# Substitutions in a minibinder against a DUF4351 protein

The target is a DUF4351 domain-containing protein from Polyangiaceae.

Target sequence: MMKGYEYQSDFAKKYVAQGRQEGERAILLRQLRARFGDLPDAAVARVEAAETAALERWAERVLSANTLADVLDEPS

Starting binder sequence: MSEEEKEEKERNKKLFKKIINAGKQLMKEGEDPEKVKKNLITTGKIFADVFPEDFDEDEIFKLLLEILLL

Predicted structure:
């Protein structure tokens, strides 16, 4: 069953895009844990719900932010 | 390897390079270079763990050297 889906271009694109987003979440969560230790459940949930653009912004912020809140804070 | 997989690998490499460039800008703006470089090195190791098929040993080594020389 799954092998048939691997040969379909449109299905493969969707599958790869889903894996990328999951990978970007994994990147950010590991960055955050490396800097700040155990994360509050709310922070994990926010990262898991975030769109790709937010994940990428936060992955840059974590380089210099002093606190977890400084990484995840968004301008209104 | 499909064309979609090649595009995804290239996108992941561009993402890490974009993060490196953001780190360069942060240091130019006055952020502590030791802190930023440490966080970039940690990020590179994380990328290699999460996307092991996207980066070979030579690519990771070159990128980490680039970070250290910033």
């Amino acid at each position: 069953m799954m092998k048939g889906y691997e040969y379909q271009s449109d299905f493969a694109k969707k599958y790869v895009a889903q894996g990328r987003q999951e990978g970007e979440r994994a990147i950010l969560l590991r960055q955050l844990r490396a800097r700040f230790g155990d994360l509050p459940d709310a922070a994990v949930a926010r990262v898991e719900a975030a769109e790709t653009a937010a994940l990428e912004r936060w992955a840059e912020r974590v380089l210099s932010a002093n606190t977890l809140a400084d990484v995840l804070d968004e301008p209104s | 390897m499909s064309e979609e997989e090649k595009e995804e690998k290239e996108r992941n490499k561009k993402l890490f390079k974009k993060i490196i460039n953001a780190g360069k800008q942060l240091m130019k703006e006055g952020e502590d270079p030791e802190k930023v470089k440490k966080n970039l090195i940690t990020t590179g190791k994380i990328f290699a763990d999460v996307f092991p098929e996207d980066f070979d040993e030579d690519e990771i080594f070159k990128l980490l050297l680039e970070i250290l020389l910033l």

Every structure and change in binding described here is predicted, not measured.

## Valine 36 to leucine, asparagine 39 to phenylalanine

In the binder's second helix, Val36 grazes target Leu63, while Asn39 lies against target Arg35 and Leu63, hydrogen-bonding to the latter's backbone. This candidate should bind far less tightly than the start, which remains the working design. No reliable bound structure emerges; the larger side chains may crowd target Leu63.

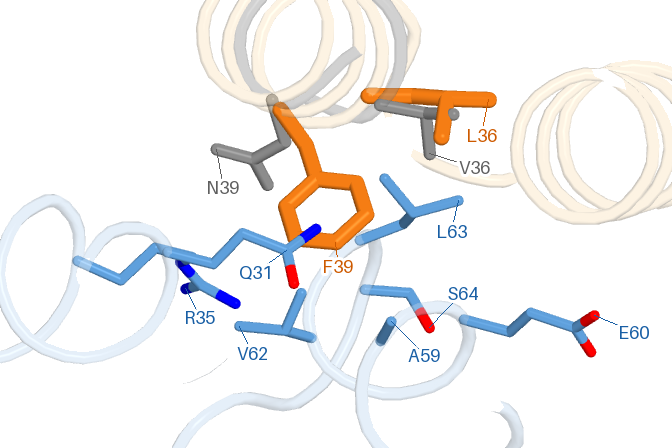
Asparagine 39 to phenylalanine and valine 36 to leucine, overlaid on the earlier pose, with old side chains gray, new ones orange and target residues, including Arg35 and Leu63, blue. Each close-up shows one of several predicted models, with close polar atoms joined by dashes; the text counts only contacts that most of the models share.

## Glutamate 4 to aspartate, asparagine 39 to tyrosine, phenylalanine 47 to leucine

Binder Glu4 skims target Ser9 and Val16, Asn39 meets target Arg35 and Leu63, and Phe47 rests on target Ile27. What these substitutions do, in the prediction, is reduce binding sharply. The binder cannot be placed confidently. An aromatic ring at 39 is again a suspect, though its effect is not isolated.

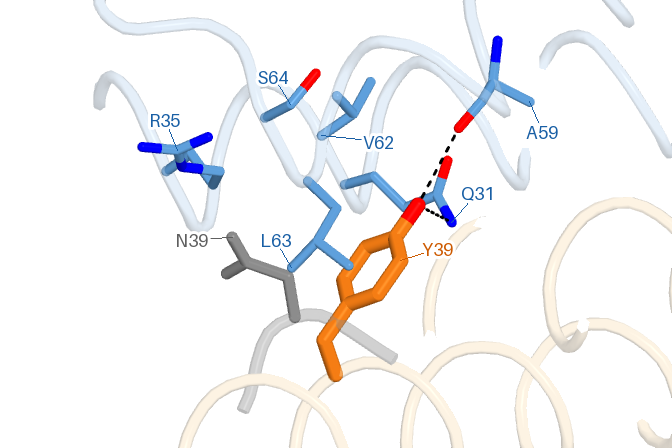
Asparagine 39 to tyrosine, with target Gln31, Arg35 and Leu63.

## Glutamate 8 to leucine, leucine 15 to phenylalanine, leucine 26 to lysine

Along the binder's first helix, Glu8 touches target Val16 and Arg20, Leu15 target Glu24 and Glu56, and Leu26 target Leu63 and Ser64. The computed binding call is a gain, and this becomes the working design.

Those contacts persist. Leu8 adds target Gly19, Phe15 reaches target Ile27 and Ala59, and Lys26 hydrogen-bonds to target Ser64. Elsewhere, binder Glu4 and Glu7 gain contacts and Val50 loses some. Broader nonpolar contact and the hydrogen bond plausibly help, but their shares cannot be separated.

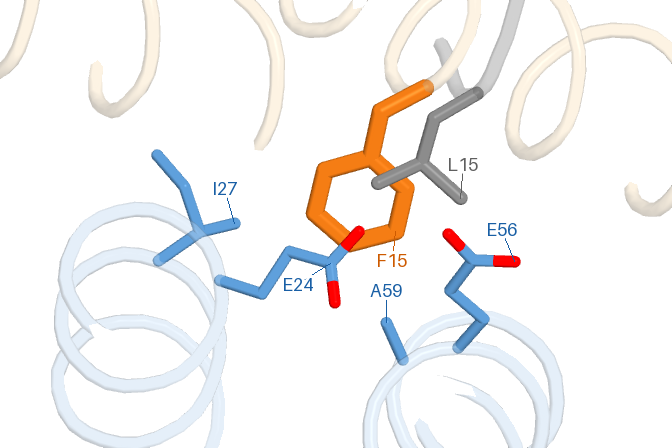
Leucine 15 to phenylalanine, with target Glu24, Ile27, Glu56 and Ala59.

## Leucine 8 to alanine, isoleucine 19 to valine, glycine 23 to glutamate

Binder Leu8 covers target Val16, Gly19 and Arg20. Ile19 meets target Ala59 and Leu63, and binder Gly23 brushes that leucine. The short version: likely much worse binding, with no dependable pose. Trimming nonpolar side chains may leave gaps, while glutamate may force charge against target Leu63.

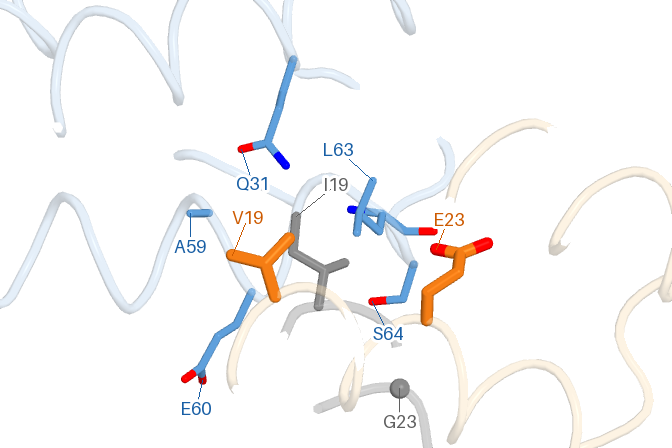
Isoleucine 19 to valine and glycine 23 to glutamate, with target Ala59 and Leu63.

## Isoleucine 19 to methionine, alanine 22 to valine, phenylalanine 47 to glutamine

Binder Ile19 contacts target Ala59 and Leu63, Ala22 target Glu60, and Phe47 target Ile27. Predicted affinity turns out far lower, and the new contacts are uncertain. Glutamine may cover target Ile27 poorly, and the other replacements may misfit a snug surface.

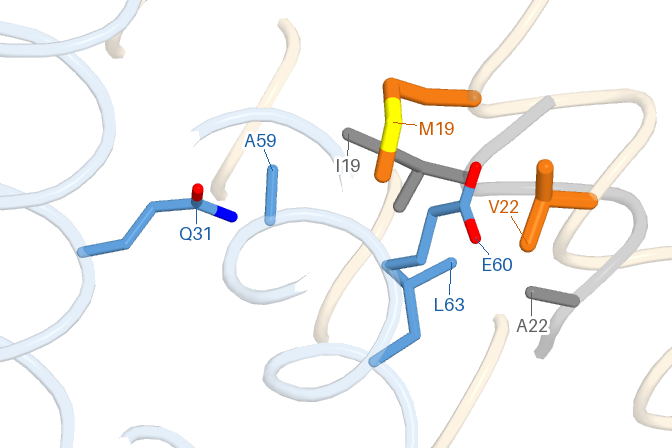
Isoleucine 19 to methionine and alanine 22 to valine, with target Ala59, Glu60 and Leu63.

## Alanine 22 to isoleucine, aspartate 49 to asparagine

Binder Ala22 sits against target Glu60, and Asp49 forms a salt bridge with target Arg30. This candidate is one to drop: it is expected to bind far worse. No convincing complex forms, so crowding at 22 and lost charge pairing at 49 remain guesses.

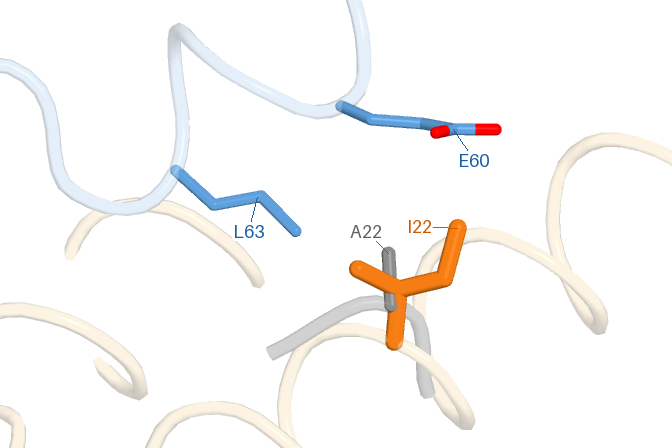
Alanine 22 to isoleucine, with target Glu60 and Leu63.

## Glutamate 4 to leucine, lysine 26 to glutamate, valine 50 to arginine

Binder Glu4 touches target Ala12, Tyr15 and Val16, Lys26 target Leu63 and Ser64, and Val50 target Ile27 and Arg30. The variant should bind much less tightly than the working design. Its placement is unresolved, but arginine at 50 could be repelled by target Arg30.

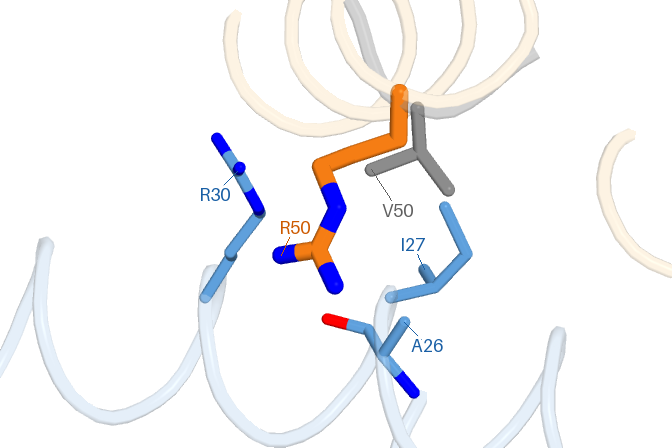
Valine 50 to arginine, overlaid on the earlier pose, with target Ala26, Ile27 and Arg30.

## Leucine 8 to valine, phenylalanine 15 to leucine, phenylalanine 47 to arginine

Binder Leu8 meets target Val16, Gly19 and Arg20. Both phenylalanines touch target Ile27, with Phe15 also spanning target Glu24, Glu56 and Ala59. What this set does is cut modelled binding severely. No trustworthy pose results; stripping the aromatic cover from target Ile27 is a plausible cause.

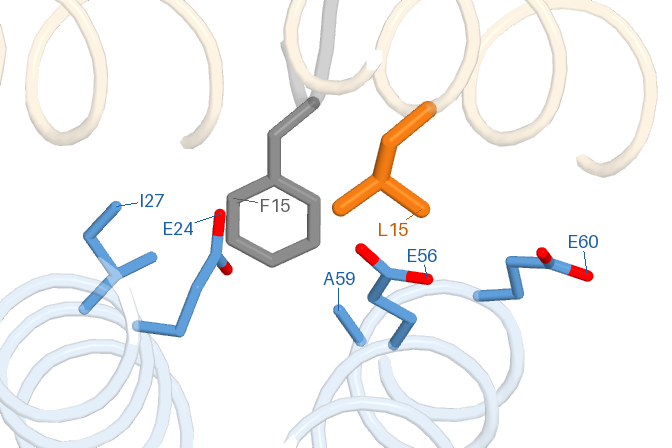
Phenylalanine 15 to leucine, with target Glu24, Ile27, Glu56 and Ala59.

## Glutamate 4 to serine, lysine 26 to proline

Binder Glu4 lies along target Ala12, Tyr15 and Val16, while Lys26 touches target Leu63 and hydrogen-bonds to target Ser64. The predicted binding call is a loss. Ser4 and Leu8 both lose target Val16, and Pro26 makes no lasting contact. Proline may also distort the helix, and gains elsewhere apparently fail to compensate.

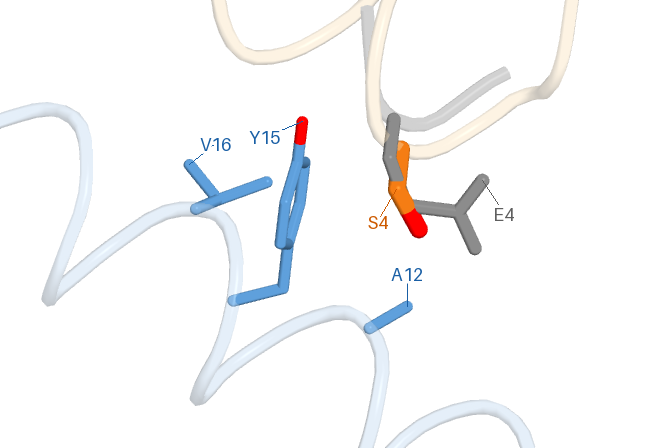
Glutamate 4 to serine, with target Ala12, Tyr15 and Val16.

## Glutamate 4 to arginine, lysine 26 to glutamate, glutamate 31 to glycine

Binder Glu4 and Lys26 start with those same contacts, and Glu31, in the binder's loop, rests against target Ser64. In short: likely worse binding. Arg4 only grazes target Tyr15, Glu26 retains just target Ser64, without the hydrogen bond, and Gly31 has no stable partner. Thinner contact at both sites probably contributes.

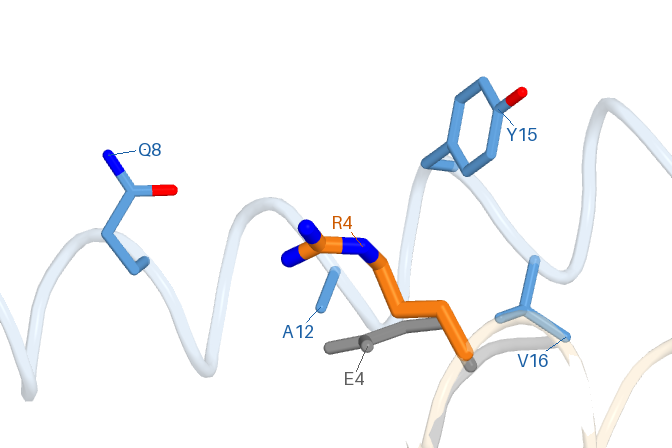
Glutamate 4 to arginine, with target Ala12, Tyr15 and Val16.

## Lysine 18 to histidine, phenylalanine 51 to histidine

Binder Lys18 forms a salt bridge with target Glu60, and Phe51 covers target Gly23 and Ile27. Computed affinity turns out much lower. His18 touches and hydrogen-bonds to target Glu60, while His51 keeps only target Ile27. Histidine is mostly neutral yet polar, so it may replace neither lysine's charge nor phenylalanine's greasy surface.

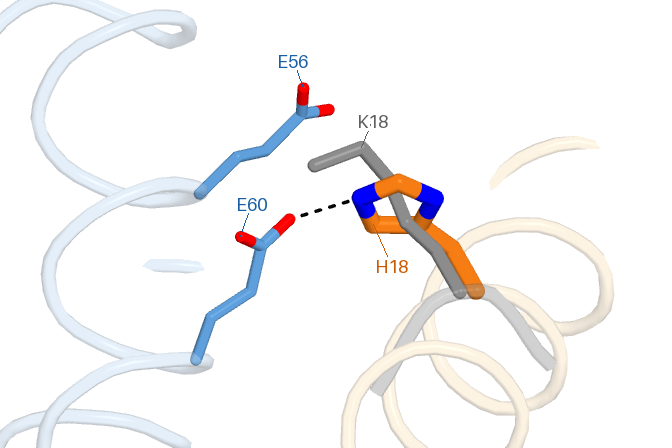
Lysine 18 to histidine, with target Glu56 and Glu60.

## Glutamate 4 to valine, phenylalanine 47 to leucine

Binder Glu4 contacts target Ala12, Tyr15 and Val16, and Phe47 target Ile27. This candidate is dropped, with far worse predicted binding. Val4 loses target Tyr15. Leu47 still reaches target Ile27, but binder Val50 no longer does, Leu8 loses target Arg20, and the Lys18 salt bridge disappears. A smaller residue at 47 may shift the binder's seating, although Val4 could contribute.

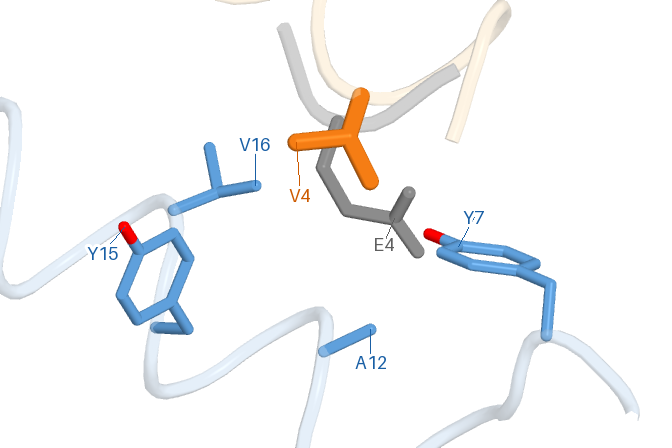
Glutamate 4 to valine, with target Ala12, Tyr15 and Val16.

## Arginine 11 to leucine, lysine 18 to arginine

Binder Arg11 lies against the similarly charged target Arg20, and Lys18 pairs with target Glu60. This candidate should bind more tightly, and it becomes the working design.

Leu11 keeps contact with target Arg20, while Arg18 lies along target Glu56 and Glu60 and forms salt bridges with them. Leucine presumably relieves repulsion, and arginine's broad charged group can span neighboring carboxylates. Either substitution, or both, could account for the gain.

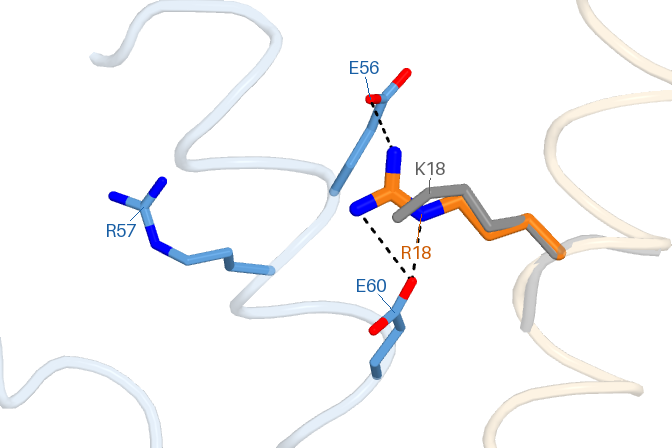
Lysine 18 to arginine, with target Glu56, Arg57 and Glu60.

## Leucine 8 to tyrosine, glutamate 31 to lysine

Binder Leu8 covers target Val16, Gly19 and Arg20, and Glu31 touches target Ser64. What the pair does is reduce predicted binding. Tyr8 keeps only target Gly19, and Lys31 finds no consistent partner. The ring may fit less well than leucine, and new contacts from binder Val36 seem insufficient.

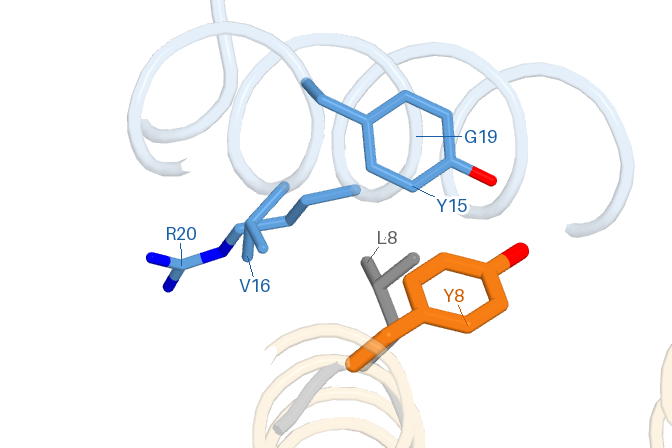
Leucine 8 to tyrosine, with target Val16, Gly19 and Arg20.

## Alanine 22 to glycine, lysine 26 to arginine, phenylalanine 51 to leucine

Binder Ala22 meets target Glu60, Lys26 target Leu63 and Ser64, and Phe51 target Gly23 and Ile27. The modelled binding call is a large loss, without a credible bound arrangement. Glycine may loosen the helix, and leucine may cover less of the target than the ring it replaces.

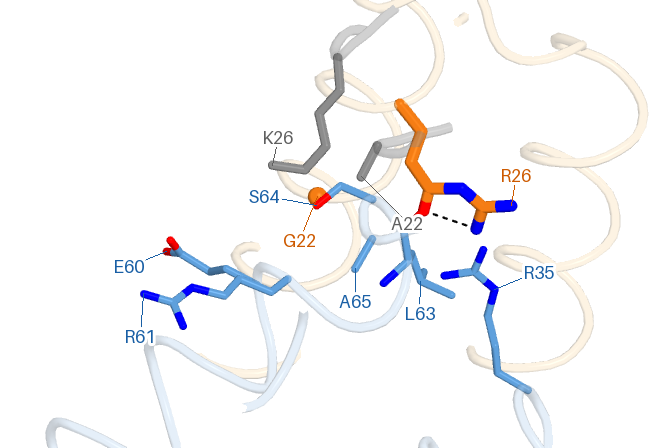
Lysine 26 to arginine and alanine 22 to glycine, with target Glu60, Leu63 and Ser64.

## Asparagine 39 to proline, valine 50 to threonine

Binder Asn39 touches target Arg35 and Leu63, hydrogen-bonding to the latter's backbone, and Val50 meets target Ala26, Ile27 and Arg30. The short version: likely about the same binding, so the working design stays.

Pro39 still touches target Leu63, while Thr50 contacts target Ile27 and hydrogen-bonds to target Arg30. Unless Thr50 masks a loss, the Asn39 hydrogen bond looks dispensable, pointing to bulk as the earlier difficulty at 39.

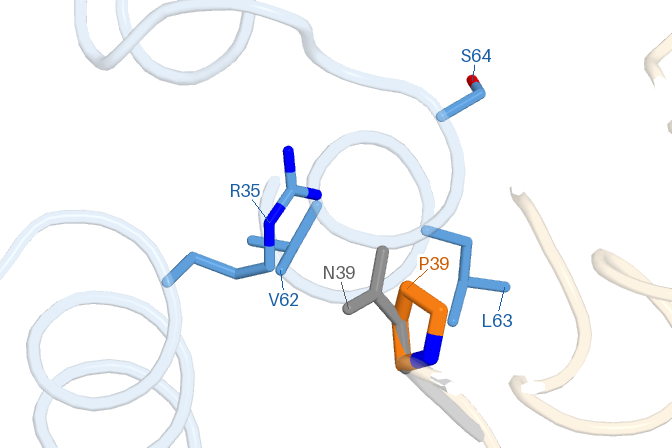
Asparagine 39 to proline, with target Arg35 and Leu63.

## Leucine 8 to tyrosine, lysine 26 to asparagine

Binder Leu8 rests on target Val16, Gly19 and Arg20, and Lys26 on target Leu63 and Ser64. Expected affinity turns out lower. Tyr8 touches target Gly19 and Arg20 and hydrogen-bonds to the glycine's backbone, but again misses target Val16. Asn26 keeps only the hydrogen bond to target Ser64. Hydrogen bonds apparently do not replace the lost packing.

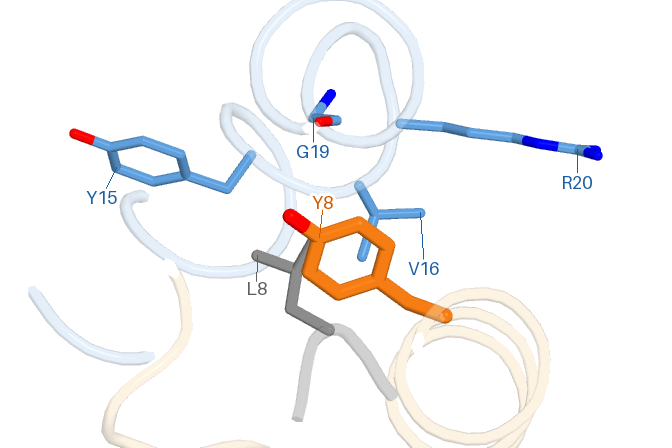
Leucine 8 to tyrosine, with target Tyr15, Val16, Gly19 and Arg20.

## The final design and what the target wants

The best design combines glutamate 8 to leucine, arginine 11 to leucine, leucine 15 to phenylalanine, lysine 18 to arginine and leucine 26 to lysine. It is predicted to bind far better than the start, with a confidently modelled interface.

Final binder sequence: MSEEEKELKELNKKFFKRIINAGKQKMKEGEDPEKVKKNLITTGKIFADVFPEDFDEDEIFKLLLEILLL

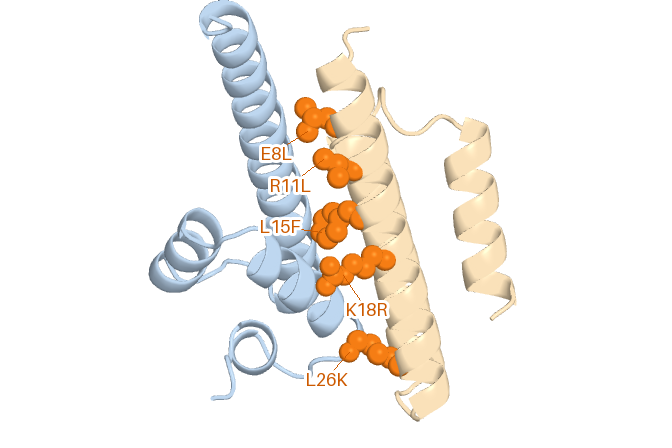
The final complex, with the target pale blue, the binder pale orange and side chains that differ from the start as orange spheres.

Because substitutions come in groups, preferences at single positions are inferences. The predictions favor nonpolar cover for target Ile27 from binder Phe15, Phe47 and Phe51, with Ile46 alongside, and for target Leu63 from binder Ile19 and Leu40. Around this core, they favor leucines at 8 and 11 beside target Arg20, arginine at 18 facing target Glu56 and Glu60, and lysine at 26, which both packs and hydrogen-bonds at target Ser64.

They also favor keeping alanine at binder position 22 and compact residues at 23 and 39. Changes to avoid in the binder include replacing the interface phenylalanines, shrinking Leu8 or making it tyrosine, removing the positive charge at 18, and placing arginine at 50 beside target Arg30.